Mutating a minibinder against a Cryptosporangium winged helix-turn-helix regulator

The target was a winged helix-turn-helix transcriptional regulator from Cryptosporangium.

Target sequence, possibly one domain of the protein: MSSEETAPTAVASLSGELAAHLHDVSRQLRAAAHAEVNLVPLPDSERDVLRFVAGHPGASVSAVGRELRMKSSNVSAAVRSLVARGLMIRAADPNDRRIARLTLTDQAHCDLERLQHSWDAHLDAALSRLEPGYRESLEGAVPALRALVQALRER

Starting binder sequence: SEEEAELAAHNAILFFAAEQRAKKLLKEIRENGPSDPDRNLKAIFYSFIAAEMSGDSSLFEEVLDALAQ

Here is the predicted structure of the unmutated complex.
Amino acid sequence: MSSEETAPTAVASLSGELAAHLHDVSRQLRAAAHAEVNLVPLPDSERDVLRFVAGHPGASVSAVGRELRMKSSNVSAAVRSLVARGLMIRAADPNDRRIARLTLTDQAHCDLERLQHSWDAHLDAALSRLEPGYRESLEGAVPALRALVQALRER
Amino acid sequence: SEEEAELAAHNAILFFAAEQRAKKLLKEIRENGPSDPDRNLKAIFYSFIAAEMSGDSSLFEEVLDALAQ
Repeated sequence: MSSEETAPTAVASLSGELAAHLHDVSRQLRAAAHAEVNLVPLPDSERDVLRFVAGHPGASVSAVGRELRMKSSNVSAAVRSLVARGLMIRAADPNDRRIARLTLTDQAHCDLERLQHSWDAHLDAALSRLEPGYRESLEGAVPALRALVQALRER
Repeated sequence: SEEEAELAAHNAILFFAAEQRAKKLLKEIRENGPSDPDRNLKAIFYSFIAAEMSGDSSLFEEVLDALAQ
């Protein structure tokens, strides 16, 4: 419980409950994924490099550094760690062996697909067990959520 | 709370999976309209997970915008 530095109590009812419930849903979905895939925490730099390469297969170390605004040495360290974890492949460019090209491993792709399938299945099962009308209430809340996000940005 | 957060700690595969799934669902919503309630809710939850893990709510906001039309 994060009550050691309590937020103002006057508005804790609705906004506090909504935030707590959304976080709880997120935690339950993430916990289900943990059981399906051997997930390990990654430092932010490794996460960012992995995500960039996933979206740009074949990216060079220099391209990663440029786009993520990371020093080449830090990119290289992150790549070494990701290779050691079995998440990334570093291979020489066939036309210029001085260039390293980065891709995700087949296992990393497999883990992604299993995770997405597991999330879909887990969420579908939970939604099918909701009391009548709660699915409709969740759908009906979308315009209110959008309005709330807009109000929070205006402050 | 701390134990739960550590079990699902910020893992790039988990974040990427949520972001990629939400983007795919958003594309389907934009192309076909928000007529499928299960797809709509999945898009909301997956984009929220991605926002929570990255601190960037832009995809979540795009999903809400697409569903509110």

Every structure here, like every gain, loss or tie, was computed rather than measured.

1. L14V shortened a leucine in binder helix 2 that lay against the target's R30, L39, L115 and W119. Predicted binding was about the same as for the starting design, which remained the best design so far. Valine still reached R30 and W119 but lost L39 and L115, while binder E19 came to rest against target R51. The full reach of leucine appeared to be unnecessary here.

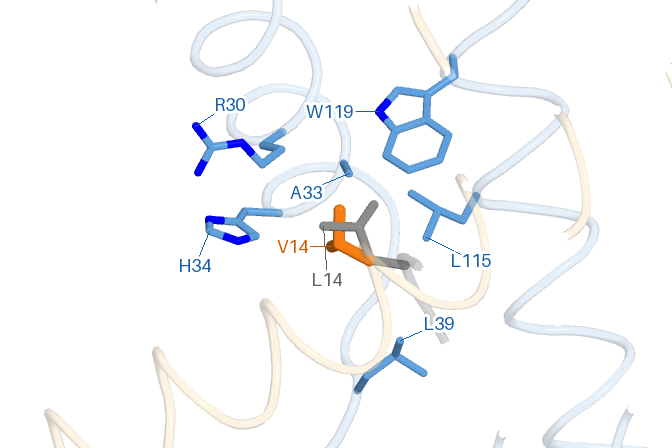
L14V, with the old side chain in gray, the new one in orange, and target R30, A33, H34, L39, L115 and W119 in blue. In every panel, a dashed line is a polar contact in that particular model; the text follows the consensus of the predictions, so the two can differ.

2. A5D put a negative charge on binder helix 1, where the alanine had no consistent contact with the target. Computed binding hardly moved, and the mutation was not kept. The aspartate found no partner either, which probably explains the tie. Elsewhere, binder I13 picked up target L87 and L112, and binder A9 lost target P41.

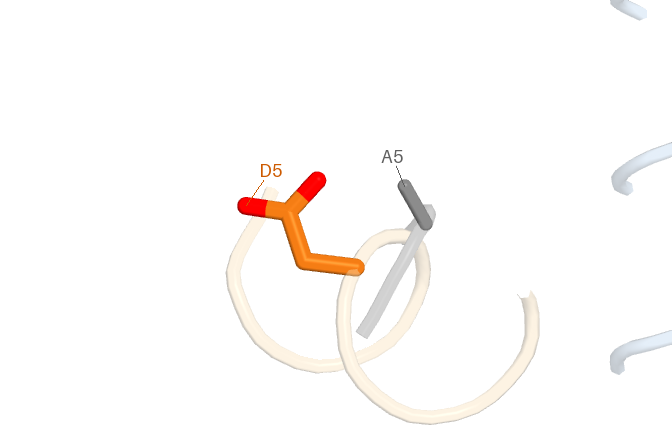
A5D, with no target residue near enough to be drawn.

3. L7D and F45V were tried together. Binder L7, in helix 1, only grazed target H34, while F45, in helix 3, sat against target V25 and L123. Predicted affinity stayed level, and neither mutation was carried forward. D7 made no lasting contact, and V45 held on to V25 but no longer reached L123. A smaller hydrophobic side chain seemed tolerable at position 45, at least in this pairing.

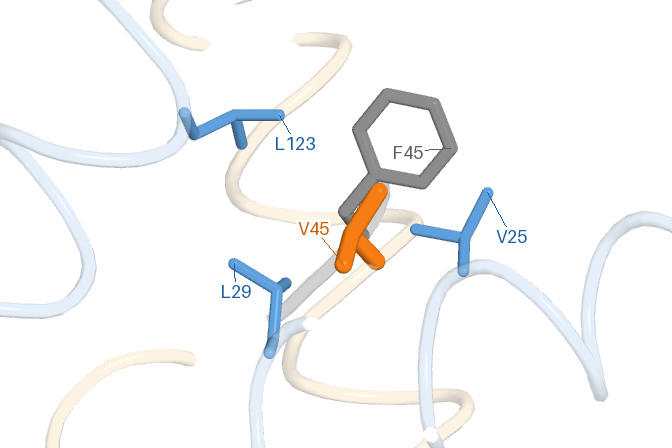
F45V beside target V25, L29 and L123.

4. Q20V replaced a polar residue in binder helix 2 that just brushed target Q116. Predicted binding was essentially unchanged, so the glutamine stayed. Valine touched Q116 just as lightly, and binder I13 gained contact with target L115. Position 20 probably contributed too little in this design for its polarity to matter.

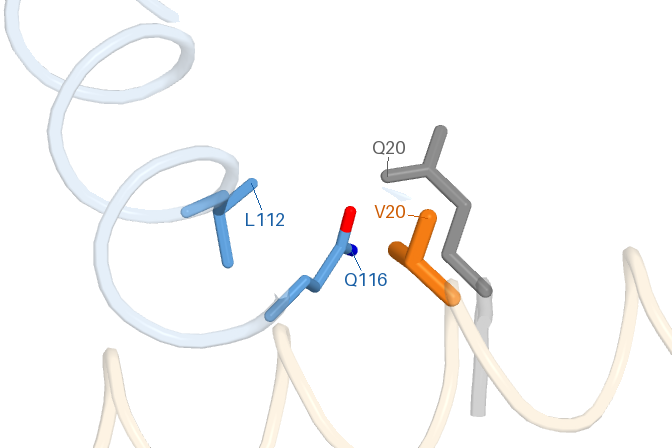
Q20V with target L112 and Q116.

5. E52Y exchanged an acid for an aromatic ring in binder helix 3. The glutamate lay against target H23, hydrogen-bonded to H23 and S26, and formed a salt bridge with target R30. Predicted binding was weaker, and the mutation was dropped. The variant could not be placed on the target reliably, so its contacts are unknown. A neutral tyrosine cannot pair with arginine as a carboxylate does, and its bulk may also have suited this polar patch poorly.

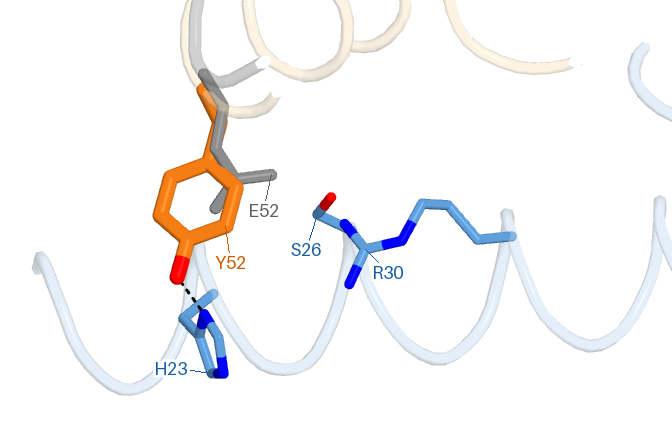
E52Y near target H23, S26 and R30.

6. F16I swapped a flat ring for a branched aliphatic side chain in binder helix 2, where the phenylalanine touched target A54 and L112. Predicted affinity was far higher, and this became the best design so far. Isoleucine kept L112, gave up A54, and settled against target L50 and R51, while binder A12 gained target L42. The more compact shape probably fitted better among the leucines and the hydrocarbon stem of the arginine. All later trials included I16.

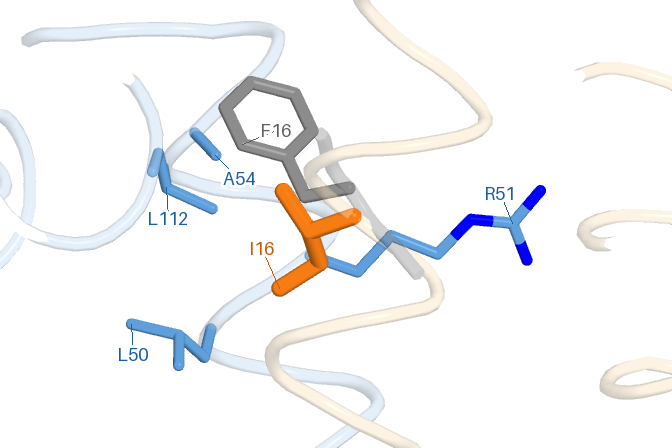
F16I among target L50, R51, A54 and L112.

7. A9V enlarged an alanine in binder helix 1 that rested on V40 and P41 in a target loop. Computed binding went down relative to the F16I design, so the alanine was retained. Valine touched only P41, and farther away binder F48 lost target H23. The space beside this loop may be too tight for a branched side chain, and valine is also less favorable in a helix than alanine.

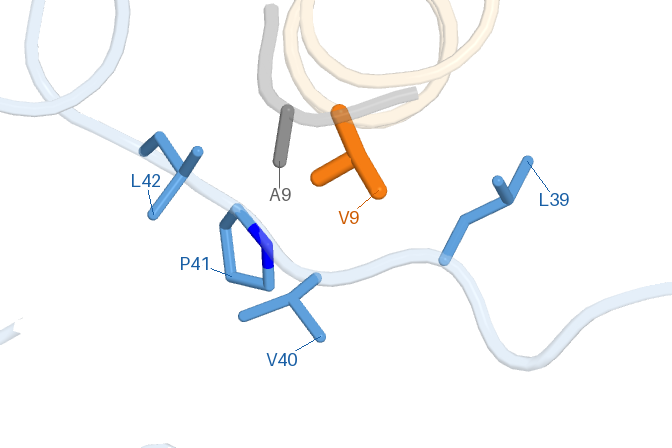
A9V next to target L39, V40, P41 and L42.

8. F48Y and D65Q added a hydroxyl in binder helix 3 and removed a charge in helix 4. F48 contacted target L22, H23 and S26, and D65 formed a salt bridge with target R146. The pair was expected to make little difference and was not adopted. Y48 kept L22 and S26, but both it and binder E52 stopped packing against H23, and Q65 only skimmed R146. The salt bridge looked dispensable, although the two mutations could have offset each other.

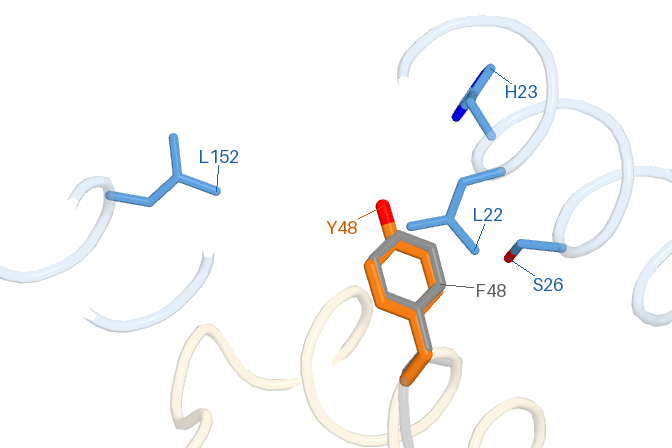
F48Y with target L22, H23, S26 and L152.

9. A9I came together with K42H. Binder A9 sat on target V40 and P41, while K42, in helix 3, lay along target D120 and L123 and made a salt bridge with D124. Predicted affinity was lower, and both mutations were discarded. I9 contacted target R30 instead of the loop. H42 kept the lysine's packing partners and hydrogen-bonded to D120 and D124, but the salt bridge was gone. Binder I16 also gained target A54, and binder F45 lost target L22. Extra bulk at position 9 would fit the A9V result, but a mostly neutral histidine between two acids could also have contributed.

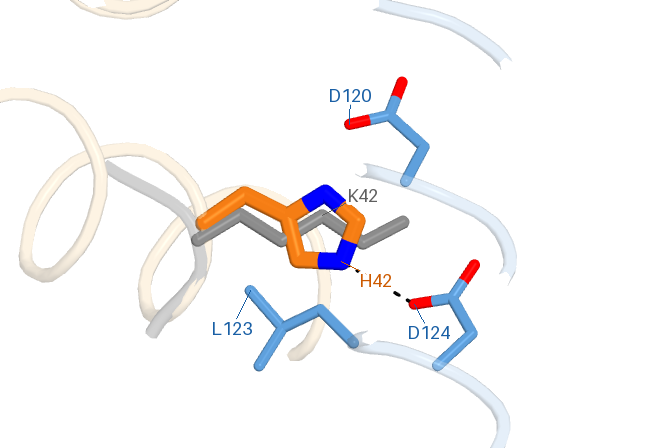
K42H facing target D120, L123 and D124.

10. I13T introduced a smaller, polar side chain in binder helix 2, where isoleucine contacted target L39 and L115. The mutation was expected to hurt binding and was left out. Threonine reached only L115. Binder A12 and F45 lost target L42 and L22, respectively, and binder Y46 lost its hydrogen bond to the backbone of target W119. The likely cost was trading hydrophobic surface for a hydroxyl in a leucine-lined site.

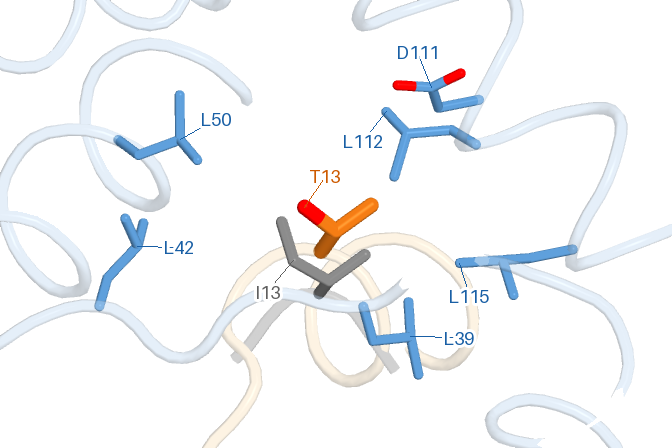
I13T surrounded by target L39, L42, L50, D111, L112 and L115.

11. R21K preserved a positive charge in binder helix 2, where arginine leaned on target Q116 and paired with target D120. Predicted binding weakened, so arginine stayed. Lysine maintained the salt bridge but lost Q116, and the hydrogen bond from binder Y46 to the target W119 backbone disappeared. Binder D38 also moved clear of the like-charged target D124, which evidently did not compensate. Arginine's longer reach and broad guanidinium group seemed to supply something that charge alone did not.

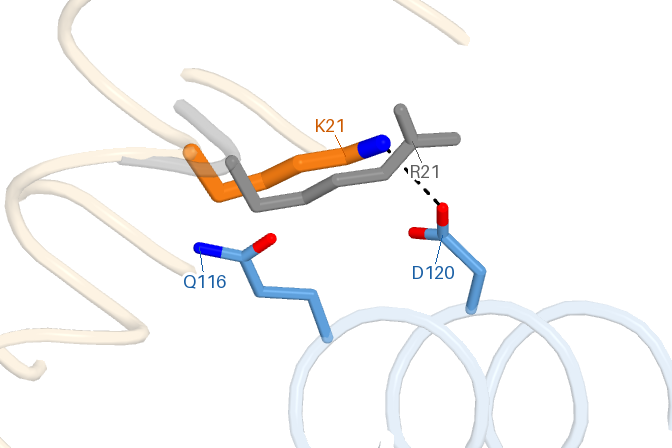
R21K alongside target Q116 and D120.

12. L41Y placed a larger, aromatic residue in binder helix 3, at a leucine that nestled against target L127 and L138. Computed binding fell, and the leucine was kept. Tyrosine retained both partners and added target E139, and binder N11 gained target L39, but binder Y46 again lost its bond to the target W119 backbone. The local contacts do not explain the decline, though the ring may have nudged helix 3 out of its preferred position.

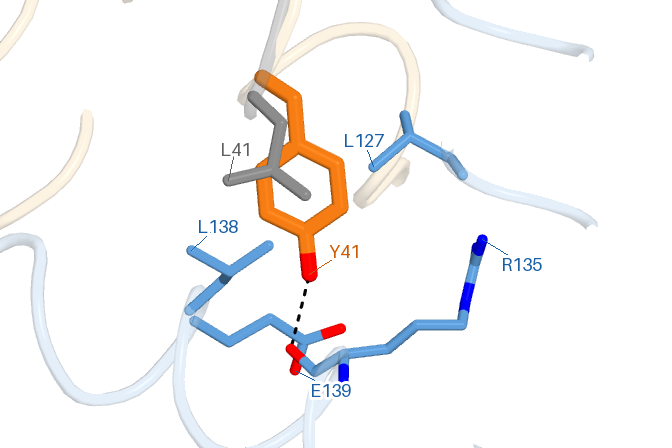
L41Y with target L127, R135, L138 and E139.

13. P37G removed a rigid proline in binder helix 3 that made only glancing contact with target E139. Predicted affinity was about the same, and the best design so far still carried F16I alone. Glycine was similarly marginal against E139, while binder N11 gained target L39. The proline ring apparently added little to the interface.

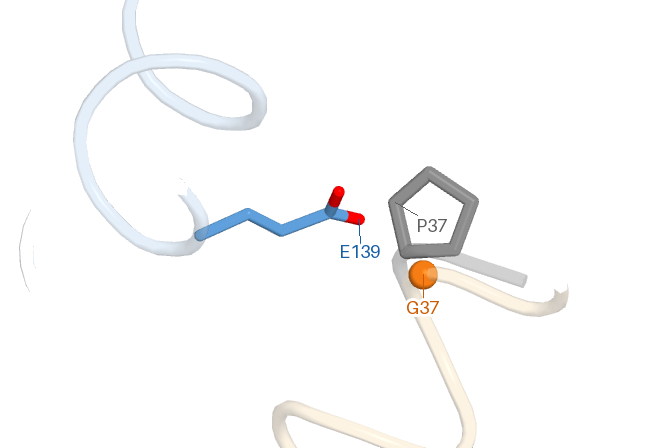
P37G near target E139.

14. L14V was tried again, now with I16 nearby in binder helix 2. In this design the leucine touched target R30, L115 and W119. Predicted binding was stronger, making F16I plus L14V the best design so far. Valine kept L115 and W119 and let go of R30, so no new contact accounts for the gain. Because the same mutation was neutral in trial 1, its value seemed to depend on the background, perhaps because I16 seated the helix in a way that suited a shorter residue.

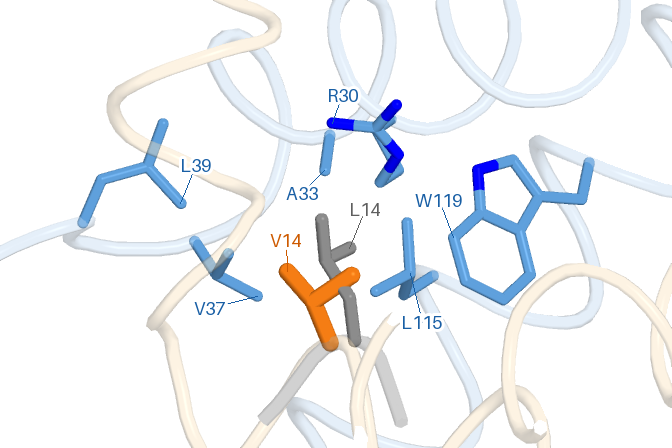
L14V amid target R30, A33, V37, L39, L115 and W119.

15. A8Q and L67I altered opposite ends of the binder chain. A8, in helix 1, touched target R30 and L39. L67, in helix 4, lay against target V142 and R146 and hydrogen-bonded to R146 through its backbone. Computed binding held steady, and neither mutation was retained. Q8 had no persistent partner, I67 kept only V142, and binder L64 lost target V149. These contacts near the binder's termini may have been worth little.

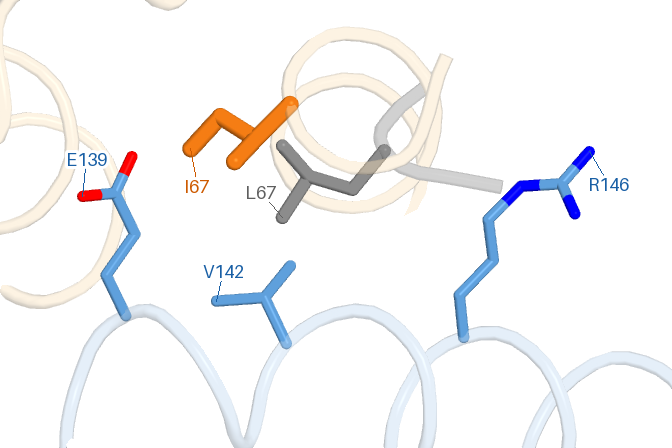
L67I beside target E139, V142 and R146.

16. A68E added an acid to the binder's C-terminal loop, where alanine rested against target R146. The expected effect was neutral, so the alanine remained. Glutamate touched target P143 and R146 but formed no salt bridge. Binder D38 gained target L127, and binder L64 lost target V149. An opposite charge nearby was apparently not enough, possibly because a chain end is mobile and exposed to water.

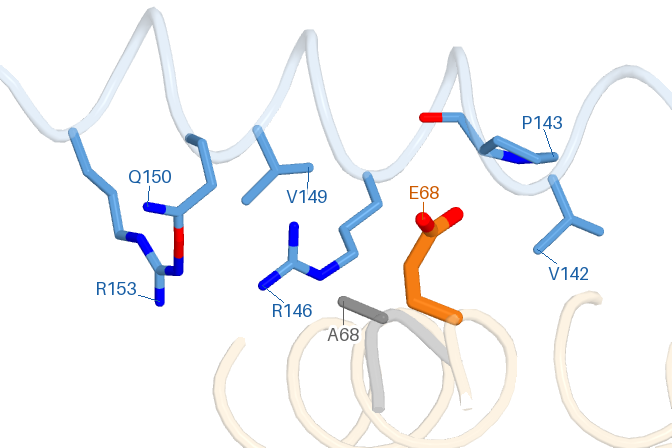
A68E with target V142, P143, R146, V149, Q150 and R153.

17. F15L and I49L put leucines into binder helices 2 and 3. F15 lay against target R51, and I49 against target S26, L29 and R30. Predicted affinity was higher, and both mutations were kept. L15 still contacted R51, while L49 retained the isoleucine's partners and also reached target W119. Binder Q20 gained a hydrogen bond to target Q116, although target S26 lost its contact with binder F48 and its hydrogen bond with binder E52. Leucine branches farther from the backbone than isoleucine and may have filled the space by W119 better, but neither mutation was tested alone, so the gain belongs to the pair.

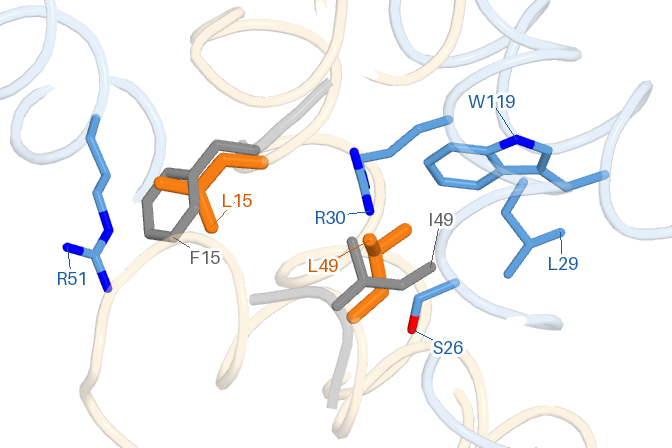
I49L and F15L with target S26, L29, R30, R51 and W119.

The best design overall combined L14V, F15L, F16I and I49L, and its predicted binding was far stronger than that of the starting design.

Final binder sequence: SEEEAELAAHNAIVLIAAEQRAKKLLKEIRENGPSDPDRNLKAIFYSFLAAEMSGDSSLFEEVLDALAQ

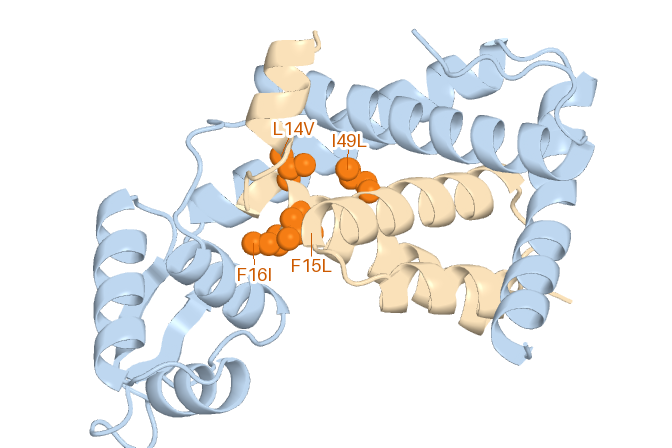
The whole final complex, with the target in pale blue, the binder in pale orange, and side chains that differ from the start as orange spheres.

For this target, the predictions favored a hydrophobic interface carried mainly by binder helices 2 and 3. On helix 2, that meant compact aliphatic residues: above all I16 against target L50, R51 and L112, along with a nonpolar I13 and, once I16 was present, V14 against target W119. On helix 3, they favored L41 against target L138, and L49 by target L29 and W119 when paired with binder L15. Binder Y46 also touched W119 and hydrogen-bonded to target D120, but it was never varied.

Around that core, the predictions favored keeping binder R21 opposite target D120 and binder E52 opposite target R30 and H23. Binder K42 opposite target D124 may belong with them, though it was never changed alone. They also favored a small alanine at binder position 9, while the mutations tried at 5, 7, 8, 20, 37, 45, 48, 65, 67 and 68, several only in pairs, made little difference. The binder choices to avoid, on these predictions, were phenylalanine at 16, tyrosine at 41 or 52, threonine at 13, lysine at 21 and branched bulk at 9.